The starting design is a nanobody modelled against an Ig-like domain-containing protein from Cyprinodontoidei. Nothing here has been made or assayed, so all structures and binding effects are computed.

Target: MIQTVSAHFVLYFLSVGQQEVEVTEGSDSVVLPCRTSADLPEGTSVEWTRSEPEFMMVHSSSNQRNQDGFYRDRTEMSKDFLRTGDVSLTLRNPRDGDSGRYVCTVHRDPDVLRHTVVLKYVQKGQIETPSTGTLNPVGL

Starting design: QVQLQESGGGLVQAGGSLRLSCAASGNPDLLYYMGWYRQAPGKEREFVAAILWSGVAGYADSVKGRFTISRDNAKNTVYLQMNSLKPEDTAVYYCASGGPSYWGQGTQVTVSS

Predicted starting complex, target first:
């Protein structure tokens, strides 16, 4: 049986120094965004870790064998990341246990750049309803 | 294959410090991601701290600010500096690697009140 469930990309927004991404139950994958300048130097490496709820090694561009077993065979980055600067992580078969704070660390000697992405897994039937008329009428 | 050997455990009074060491040997591809776990009597083994080859590290909430993980890549050794020790830190501490797939035999830490 090919599992072709609806992919729901519910909410992506910026907050103070971090991004938030939601993925709905049944999605085939979710992208954790991380971008830096194009034309990265050779020798640039990228580490994706999860810092909350607990520290885990999620994906390394240079040593994929030491990934935490929880993420085995579920993570991918673009092979073209050095040219494009797109170091985003694709996480396949997302599940409730994937919710957390993820950190993209780019080692671009002498610089180390960090970007945080918060992933929220949302079960079907629990998607927050957008506020109707999100605008308050002006003191009228 | 990987061999991990812990050392540095012992008996210490509350508020004291210990430094654990984990000497590692074997396939270097399996030593990139290393960490410390602990198991108190009657409890499940729990995460304490982990460190990547790059030096990126993370900690359990219960030890943040008191414990520091570090590594010397030239010696294939990972350290856990444990400060401000509490009786609830009493446990067997295990070094682990490979996701983790490989474990040391453990070293006892006992913190007396």
């Amino acid at each position: 049986m090919i599992q072709t469930v609806s992919a729901h990309f519910v909410l992506y927004f910026l907050s103070v120094g971090q991004q938030e991404v939601e993925v709905t139950e049944g999605s085939d994958s979710v992208v954790l965004p991380c971008r830096t300048s194009a034309d990265l130097p050779e020798g640039t490496s990228v580490e994706w870790t999860r810092s909350e709820p607990e520290f885990m090694m999620v994906h390394s561009s240079s040593n994929q064998r030491n990934q935490d077993g929880f993420y085995r065979d579920r993570t991918e980055m673009s092979k073209d990341f050095l040219r494009t600067g797109d170091v985003s992580l694709t996480l396949r078969n997302p599940r409730d246990g994937d919710s957390g704070r993820y950190v993209c660390t780019v080692h671009r000697d002498p610089d180390v750049l960090r970007h945080t992405v918060v992933l929220k897994y949302v079960q079907k039937g629990q998607i927050e309803t957008p506020s109707t008329g999100t605008l308050n009428p002006v003191g009228l | 294959q990987v061999q991990l050997q812990e050392s540095g455990g012992g008996l210490v009074q509350a508020g004291g410090s210990l430094r654990l060491s984990c000497a590692a040997s074997g396939n270097p591809d399996l030593l990139y991601y290393m960490g410390w776990y602990r198991q108190a009597p009657g409890k499940e083994r729990e995460f304490v701290a982990a460190i990547l080859w790059s030096g990126v590290a993370g900690y359990a909430d219960s030890v943040k600010g008191r414990f520091t993980i570090s590594r010397d890549n030239a010696k294939n050794t990972v350290y856990l500096q444990m400060n401000s020790l509490k009786p609830e830190d009493t446990a067997v501490y295990y070094c682990a690697s490979g996701g983790p797939s490989y474990w040391g035999q453990g070293t006892q830490v006992t913190v007396s009140s």

Numbering runs sequentially along each chain, not by an antibody scheme. The binder's CDR1 lies along a target loop: Asp29 forms a salt bridge with target Arg65, while Asp29, Tyr32 and Tyr33 hydrogen-bond through their backbones to Asn66. Binder Tyr33, Phe47, Ala50 and Val56 surround target Phe55. In CDR2, Leu52 and Ser54 meet the target's strands, and Gly99 in CDR3 bonds to target Gly69.

Each design is compared with the reference, the best so far, initially the starting design. Swapped residues are always the binder's, and the partners they touch are the target's.

Tyr33 rests against Phe55, Met57, Asn66 and Asp68, hydrogen-bonding to the last three. Ala50 contacts Phe55, Ala57 grazes it, and Ser54 bonds to Glu47 beside His107. Are Y33N, A50P, S54A and A57V together expected to increase affinity?

Prediction: No; a large decrease is expected. No reliable pose emerges. Losing the ring and Ser54's hydroxyl may contribute, but the swaps cannot be separated.

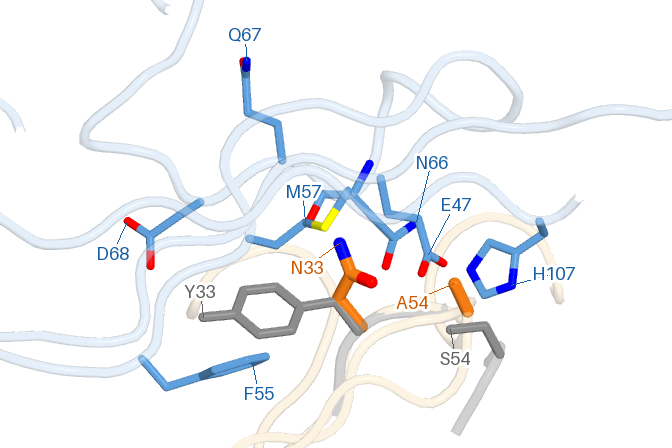
Y33N and S54A overlaid on the reference pose near Glu47, Phe55 and Met57, with old side chains gray, new ones orange and target residues blue. Here and below, any dashes link polar atoms that lie close in one sampled model; the text goes by what most predictions agree on, which may be fewer bonds.

Tyr32 bonds to Glu47 and Asn66 and touches Asn63, while Gly99 pairs backbone to backbone with Gly69. Say we introduce Y32W and G99Q. Gain, loss, or no real change in binding?

Prediction: No real change. Trp32 keeps the Glu47 bond and Gln99 leans on Asn66 and Gln67, but both positions lose their backbone bonds, and binder Tyr33 loses its Met57 packing and Asp68 contacts. Gains and losses may cancel.

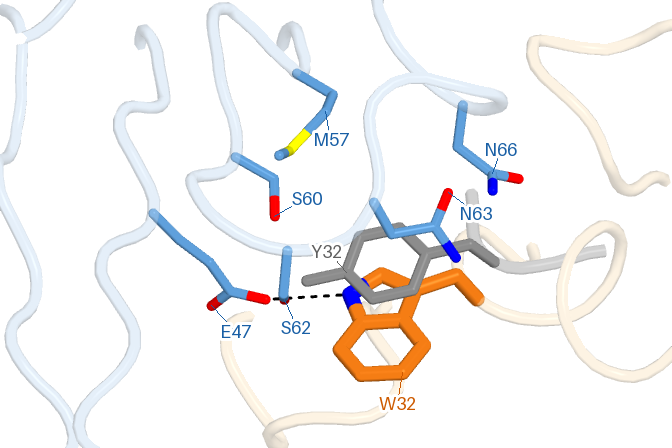
Y32W beside Glu47, Asn63 and Asn66.

Asp29 holds Arg65 and Asn66, Leu30 and Leu31 skim that loop, and Gly99 bonds to Gly69. Statement: D29I, L30R, L31G and G99L would impair recognition of the target. True?

Prediction: True, severely. The binder cannot be placed with confidence. Removing an acid and adding a positive charge near Arg65 is one plausible cause.

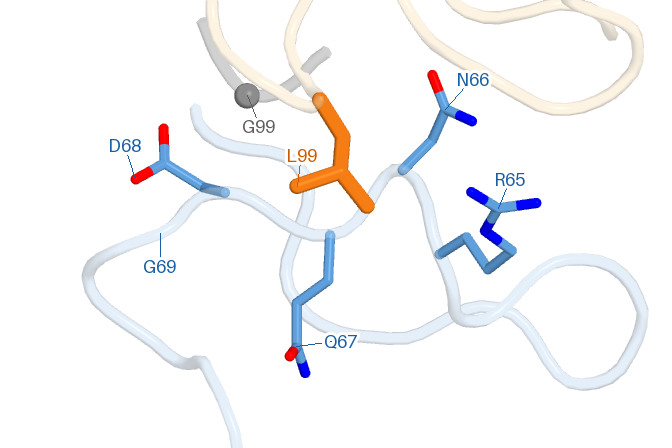
G99L overlaid on the reference pose, along the stretch from Arg65 to Gly69.

Leu30 brushes Arg65 and Asn66, Tyr33 spans Phe55 to Asp68, Val56 contacts Phe55, and Gly58 just reaches it. Is the L30M, Y33F, V56A, G58W design predicted to bind more strongly?

Prediction: No, it appears to bind more weakly, and its pose is uncertain. Phe33 keeps a ring but lacks the hydroxyl, while the swaps at 56 and 58 could disturb the fit around Phe55.

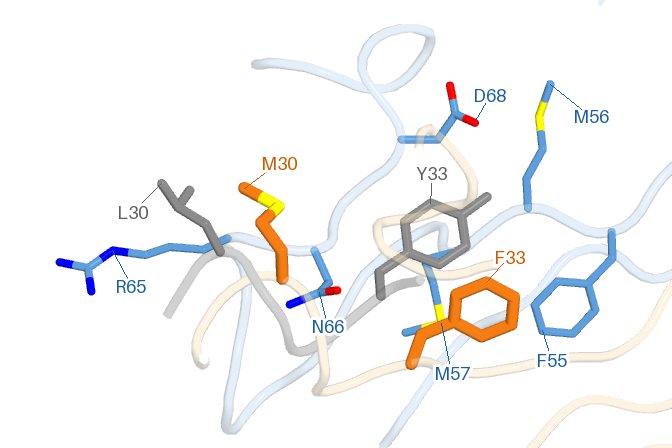
Y33F and L30M with Phe55, Met57, Arg65 and Asn66.

Tyr33 makes a backbone bond to Asn66, and Ser54 bonds to Glu47. Are Y33P and S54D expected to increase affinity?

Prediction: No; a steep decrease is expected, with no dependable pose. Proline lacks a backbone NH and aspartate could repel Glu47, so either might be responsible.

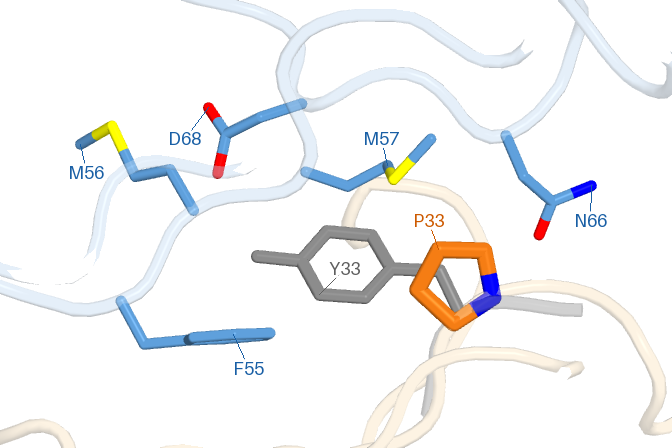
Y33P overlaid on the reference pose near Phe55, Met57 and Asn66.

Tyr33's ring lies against Phe55 and Met57. Say we make Y33T alone. Gain, loss, or no real change?

Prediction: Loss. Thr33 retains only the backbone bond to Asn66, and binder Tyr32 and Gly99 lose their backbone bonds too. The large ring probably both fills this site and steadies its neighbours.

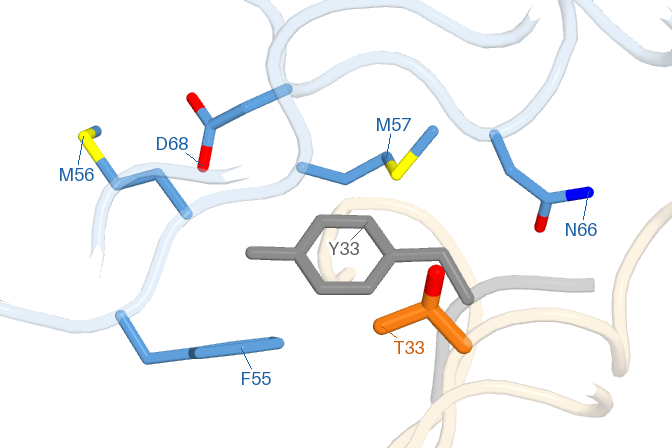
Y33T among Phe55, Met57, Asn66 and Asp68.

Leu30 makes only glancing contact with Arg65 and Asn66. Statement: L30Y would impair recognition. True?

Prediction: Not true; recognition improves, and this design becomes the reference. Tyr30 lies against Arg65 and hydrogen-bonds to it, and binder Asp29 now packs there too. A polar ring suits arginine's flat, charged end, apparently outweighing the loss of Tyr33's Asp68 contacts and Gly99's bond.

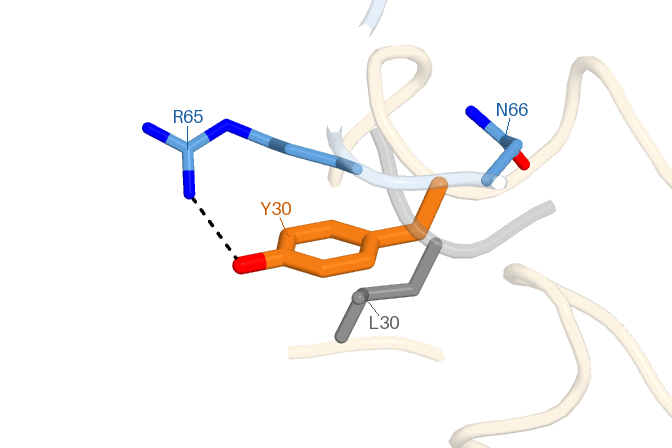
L30Y next to Arg65 and Asn66.

Asp29 pairs with Arg65 and makes backbone bonds to Asn63 and Asn66. Tyr33 contacts Phe55, Met57 and Asn66. Is the D29Y, Y33H design predicted to bind more strongly?

Prediction: No, it appears far weaker, without a trustworthy pose. The missing acid, the smaller ring at 33, or both could explain this.

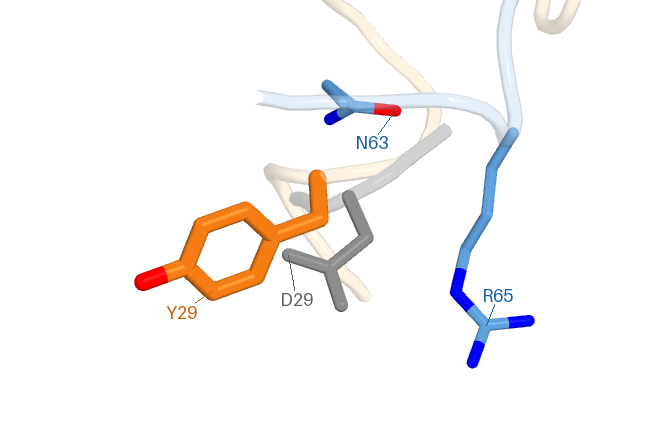
D29Y overlaid on the reference pose near Asn63 and Arg65.

Tyr30 rests on Arg65 and bonds to it. Is Y30K expected to increase affinity?

Prediction: No; a decrease is expected. Lys30 merely grazes Asn66, and binder Asp29 loses its Asn63 bond and its packing against Arg65. Lysine offers no ring and probably repels the arginine.

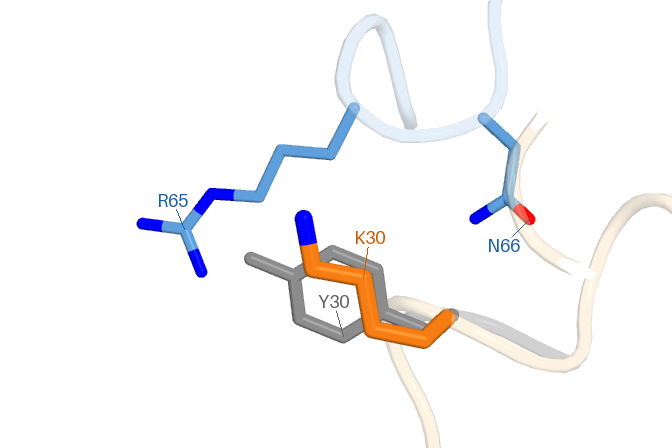
Y30K beside Arg65 and Asn66.

Leu52 nestles among Glu47, Phe55 and Met57. Say we introduce L52H. Gain, loss, or no real change?

Prediction: A large loss, leaving no credible pose. A rigid, polar ring is probably a poor replacement for leucine against the greasy Phe55 and Met57.

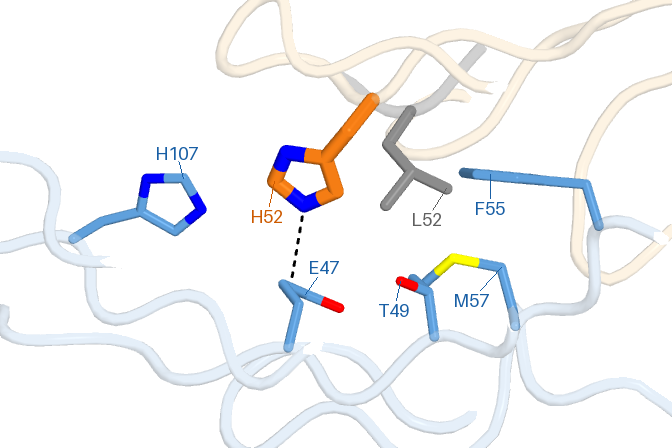
L52H surrounded by Glu47, Thr49, Phe55, Met57 and His107.

Tyr32 contacts and bonds to Glu47 and Asn66. Leu31 only skims Asn66, Ala57 skims Phe55, and Gly99 skims Asn66 through Gly69. Statement: L31F, Y32T, A57R and G99S would impair recognition. True?

Prediction: Not true; recognition improves, and all four carry into the new reference. Thr32 gives up Glu47 but adds a hydrogen bond to Asn66, while the other three remain peripheral. Binder Ser54 gains a bond to His107, though Asp29 loses its bond to Asn63 and Tyr30 its bond to Arg65. The new bonds may help, but no single swap can be credited.

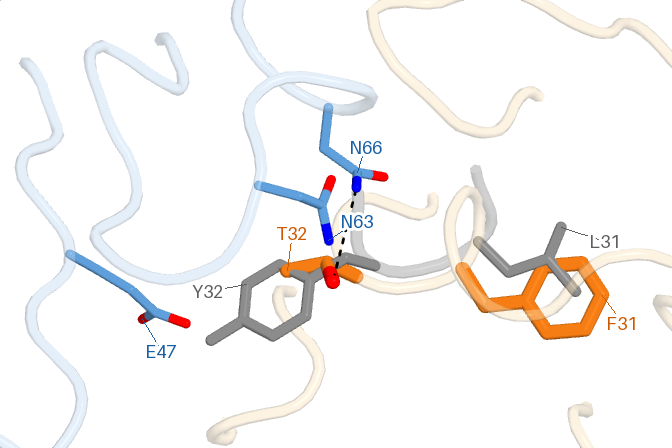
Y32T and L31F near Glu47, Asn63 and Asn66.

Gly98 makes faint contact with Arg65 and Asn66. Is the G98N design predicted to bind more strongly?

Prediction: No, it appears much weaker, and its placement is unreliable. So little contact does not explain this; CDR3 may need glycine's flexibility or small size here.

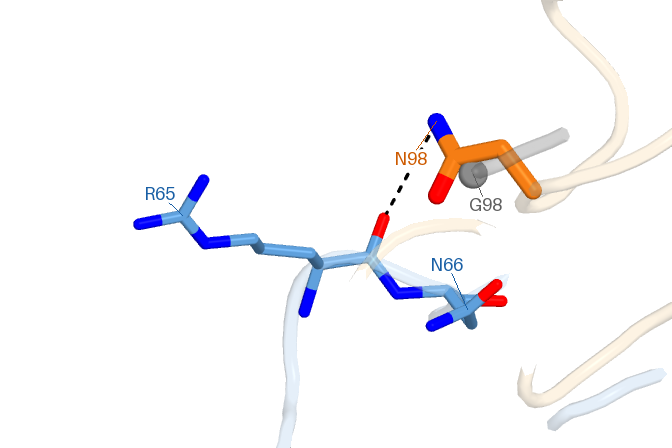
G98N near Arg65 and Asn66.

Gly58 sits at the edge of Phe55, and Ser99 lightly touches Arg65 through Gly69. Are G58V and S99T expected to increase affinity?

Prediction: No; a large decrease is expected, with no settled pose. Branched side chains might distort the binder's backbone, but the contacts offer no clear cause.

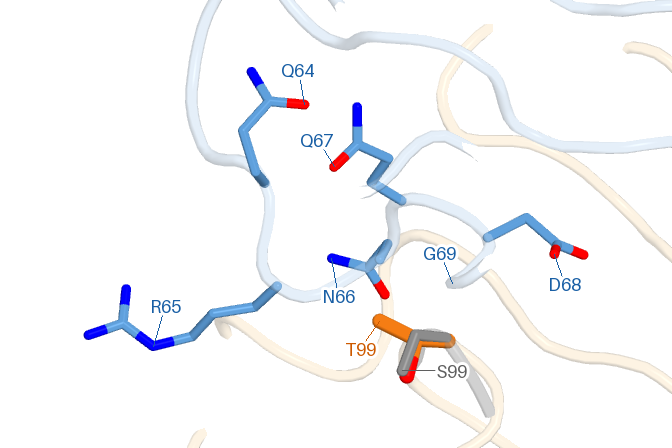
S99T overlaid on the reference pose, along the stretch from Gln64 to Gly69.

Asp29 and Tyr30 engage Arg65, Tyr33 contacts Phe55 and Asn66, and Ser54 bonds to Glu47 and His107. Say we combine D29E, Y30F, Y33R and S54T. Gain, loss, or no real change?

Prediction: A heavy loss, and the pose is left in doubt. Y33R is the least conservative swap and fits the earlier losses at 33, though the others may contribute.

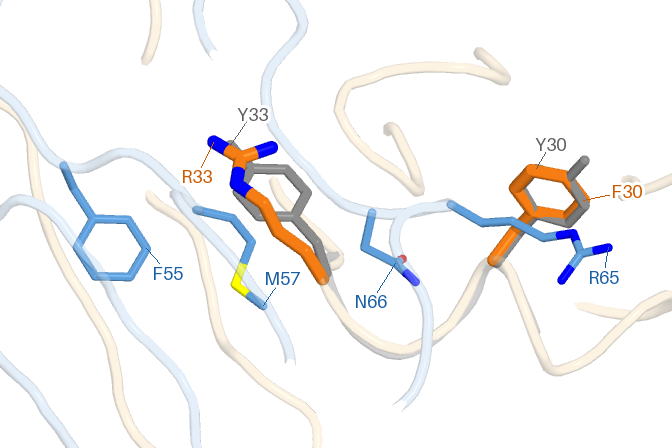
Y33R and Y30F overlaid on the reference pose near Phe55, Met57, Arg65 and Asn66.

Thr32 rests against Asn66 and bonds to it through both backbone and side chain. Trp53 has no lasting target contact. Statement: T32S and W53S would impair recognition. True?

Prediction: Not true; recognition improves, making this the reference. Ser32 keeps the backbone bond and packing with Asn66, and Ser53 stays clear of the target. Binder Asp29 regains its Asn63 bond but loses its salt bridge, and Ser54 loses its His107 bond. These contacts do not readily explain the gain.

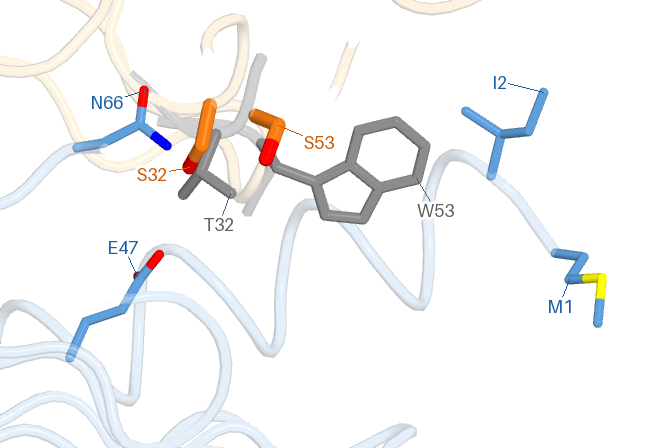
T32S and W53S with Met1, Ile2, Glu47 and Asn66.

That design is the best overall, with a confidently modelled interface and far better predicted binding than the start. Its net swaps are L30Y, L31F, Y32S, W53S, A57R and G99S.

Final design: QVQLQESGGGLVQAGGSLRLSCAASGNPDYFSYMGWYRQAPGKEREFVAAILSSGVRGYADSVKGRFTISRDNAKNTVYLQMNSLKPEDTAVYYCASGSPSYWGQGTQVTVSS

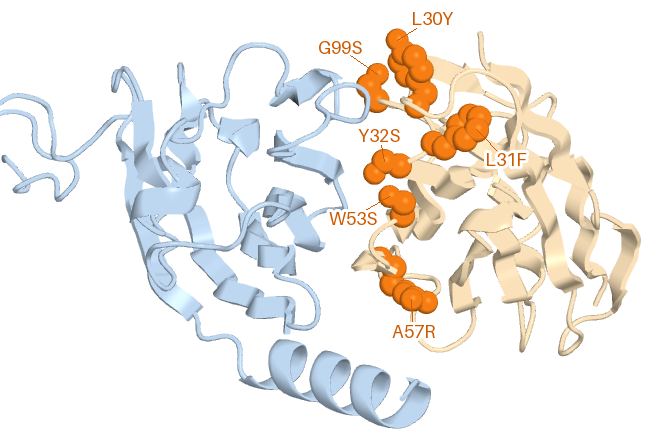
The final complex, target pale blue and binder pale orange, with side chains that differ from the start as orange spheres.

What does this target want from a binder?

The predictions favor a CDR1 that grips target Asn66 through backbone bonds at 29, 32 and 33, with Tyr30 against target Arg65. Position 32 needs no ring, and the best designs carry serine or threonine there. They also favor enclosing target Phe55 with binder Tyr33, Phe47, Ala50, Leu52 and Val56. Binder Ser54 supplies a small hydroxyl for target Glu47, and Ser99 ends up bonded, backbone to backbone, with target Gly69.

The clearest things to avoid are threonine at 33, lysine at 30, histidine at 52 and asparagine at 98, each predicted to weaken binding on its own. Every design that replaces Tyr33 fares worse. So does every one that replaces Asp29, Ser54 or Gly58, although those change only alongside other swaps, which makes the case for keeping them less certain.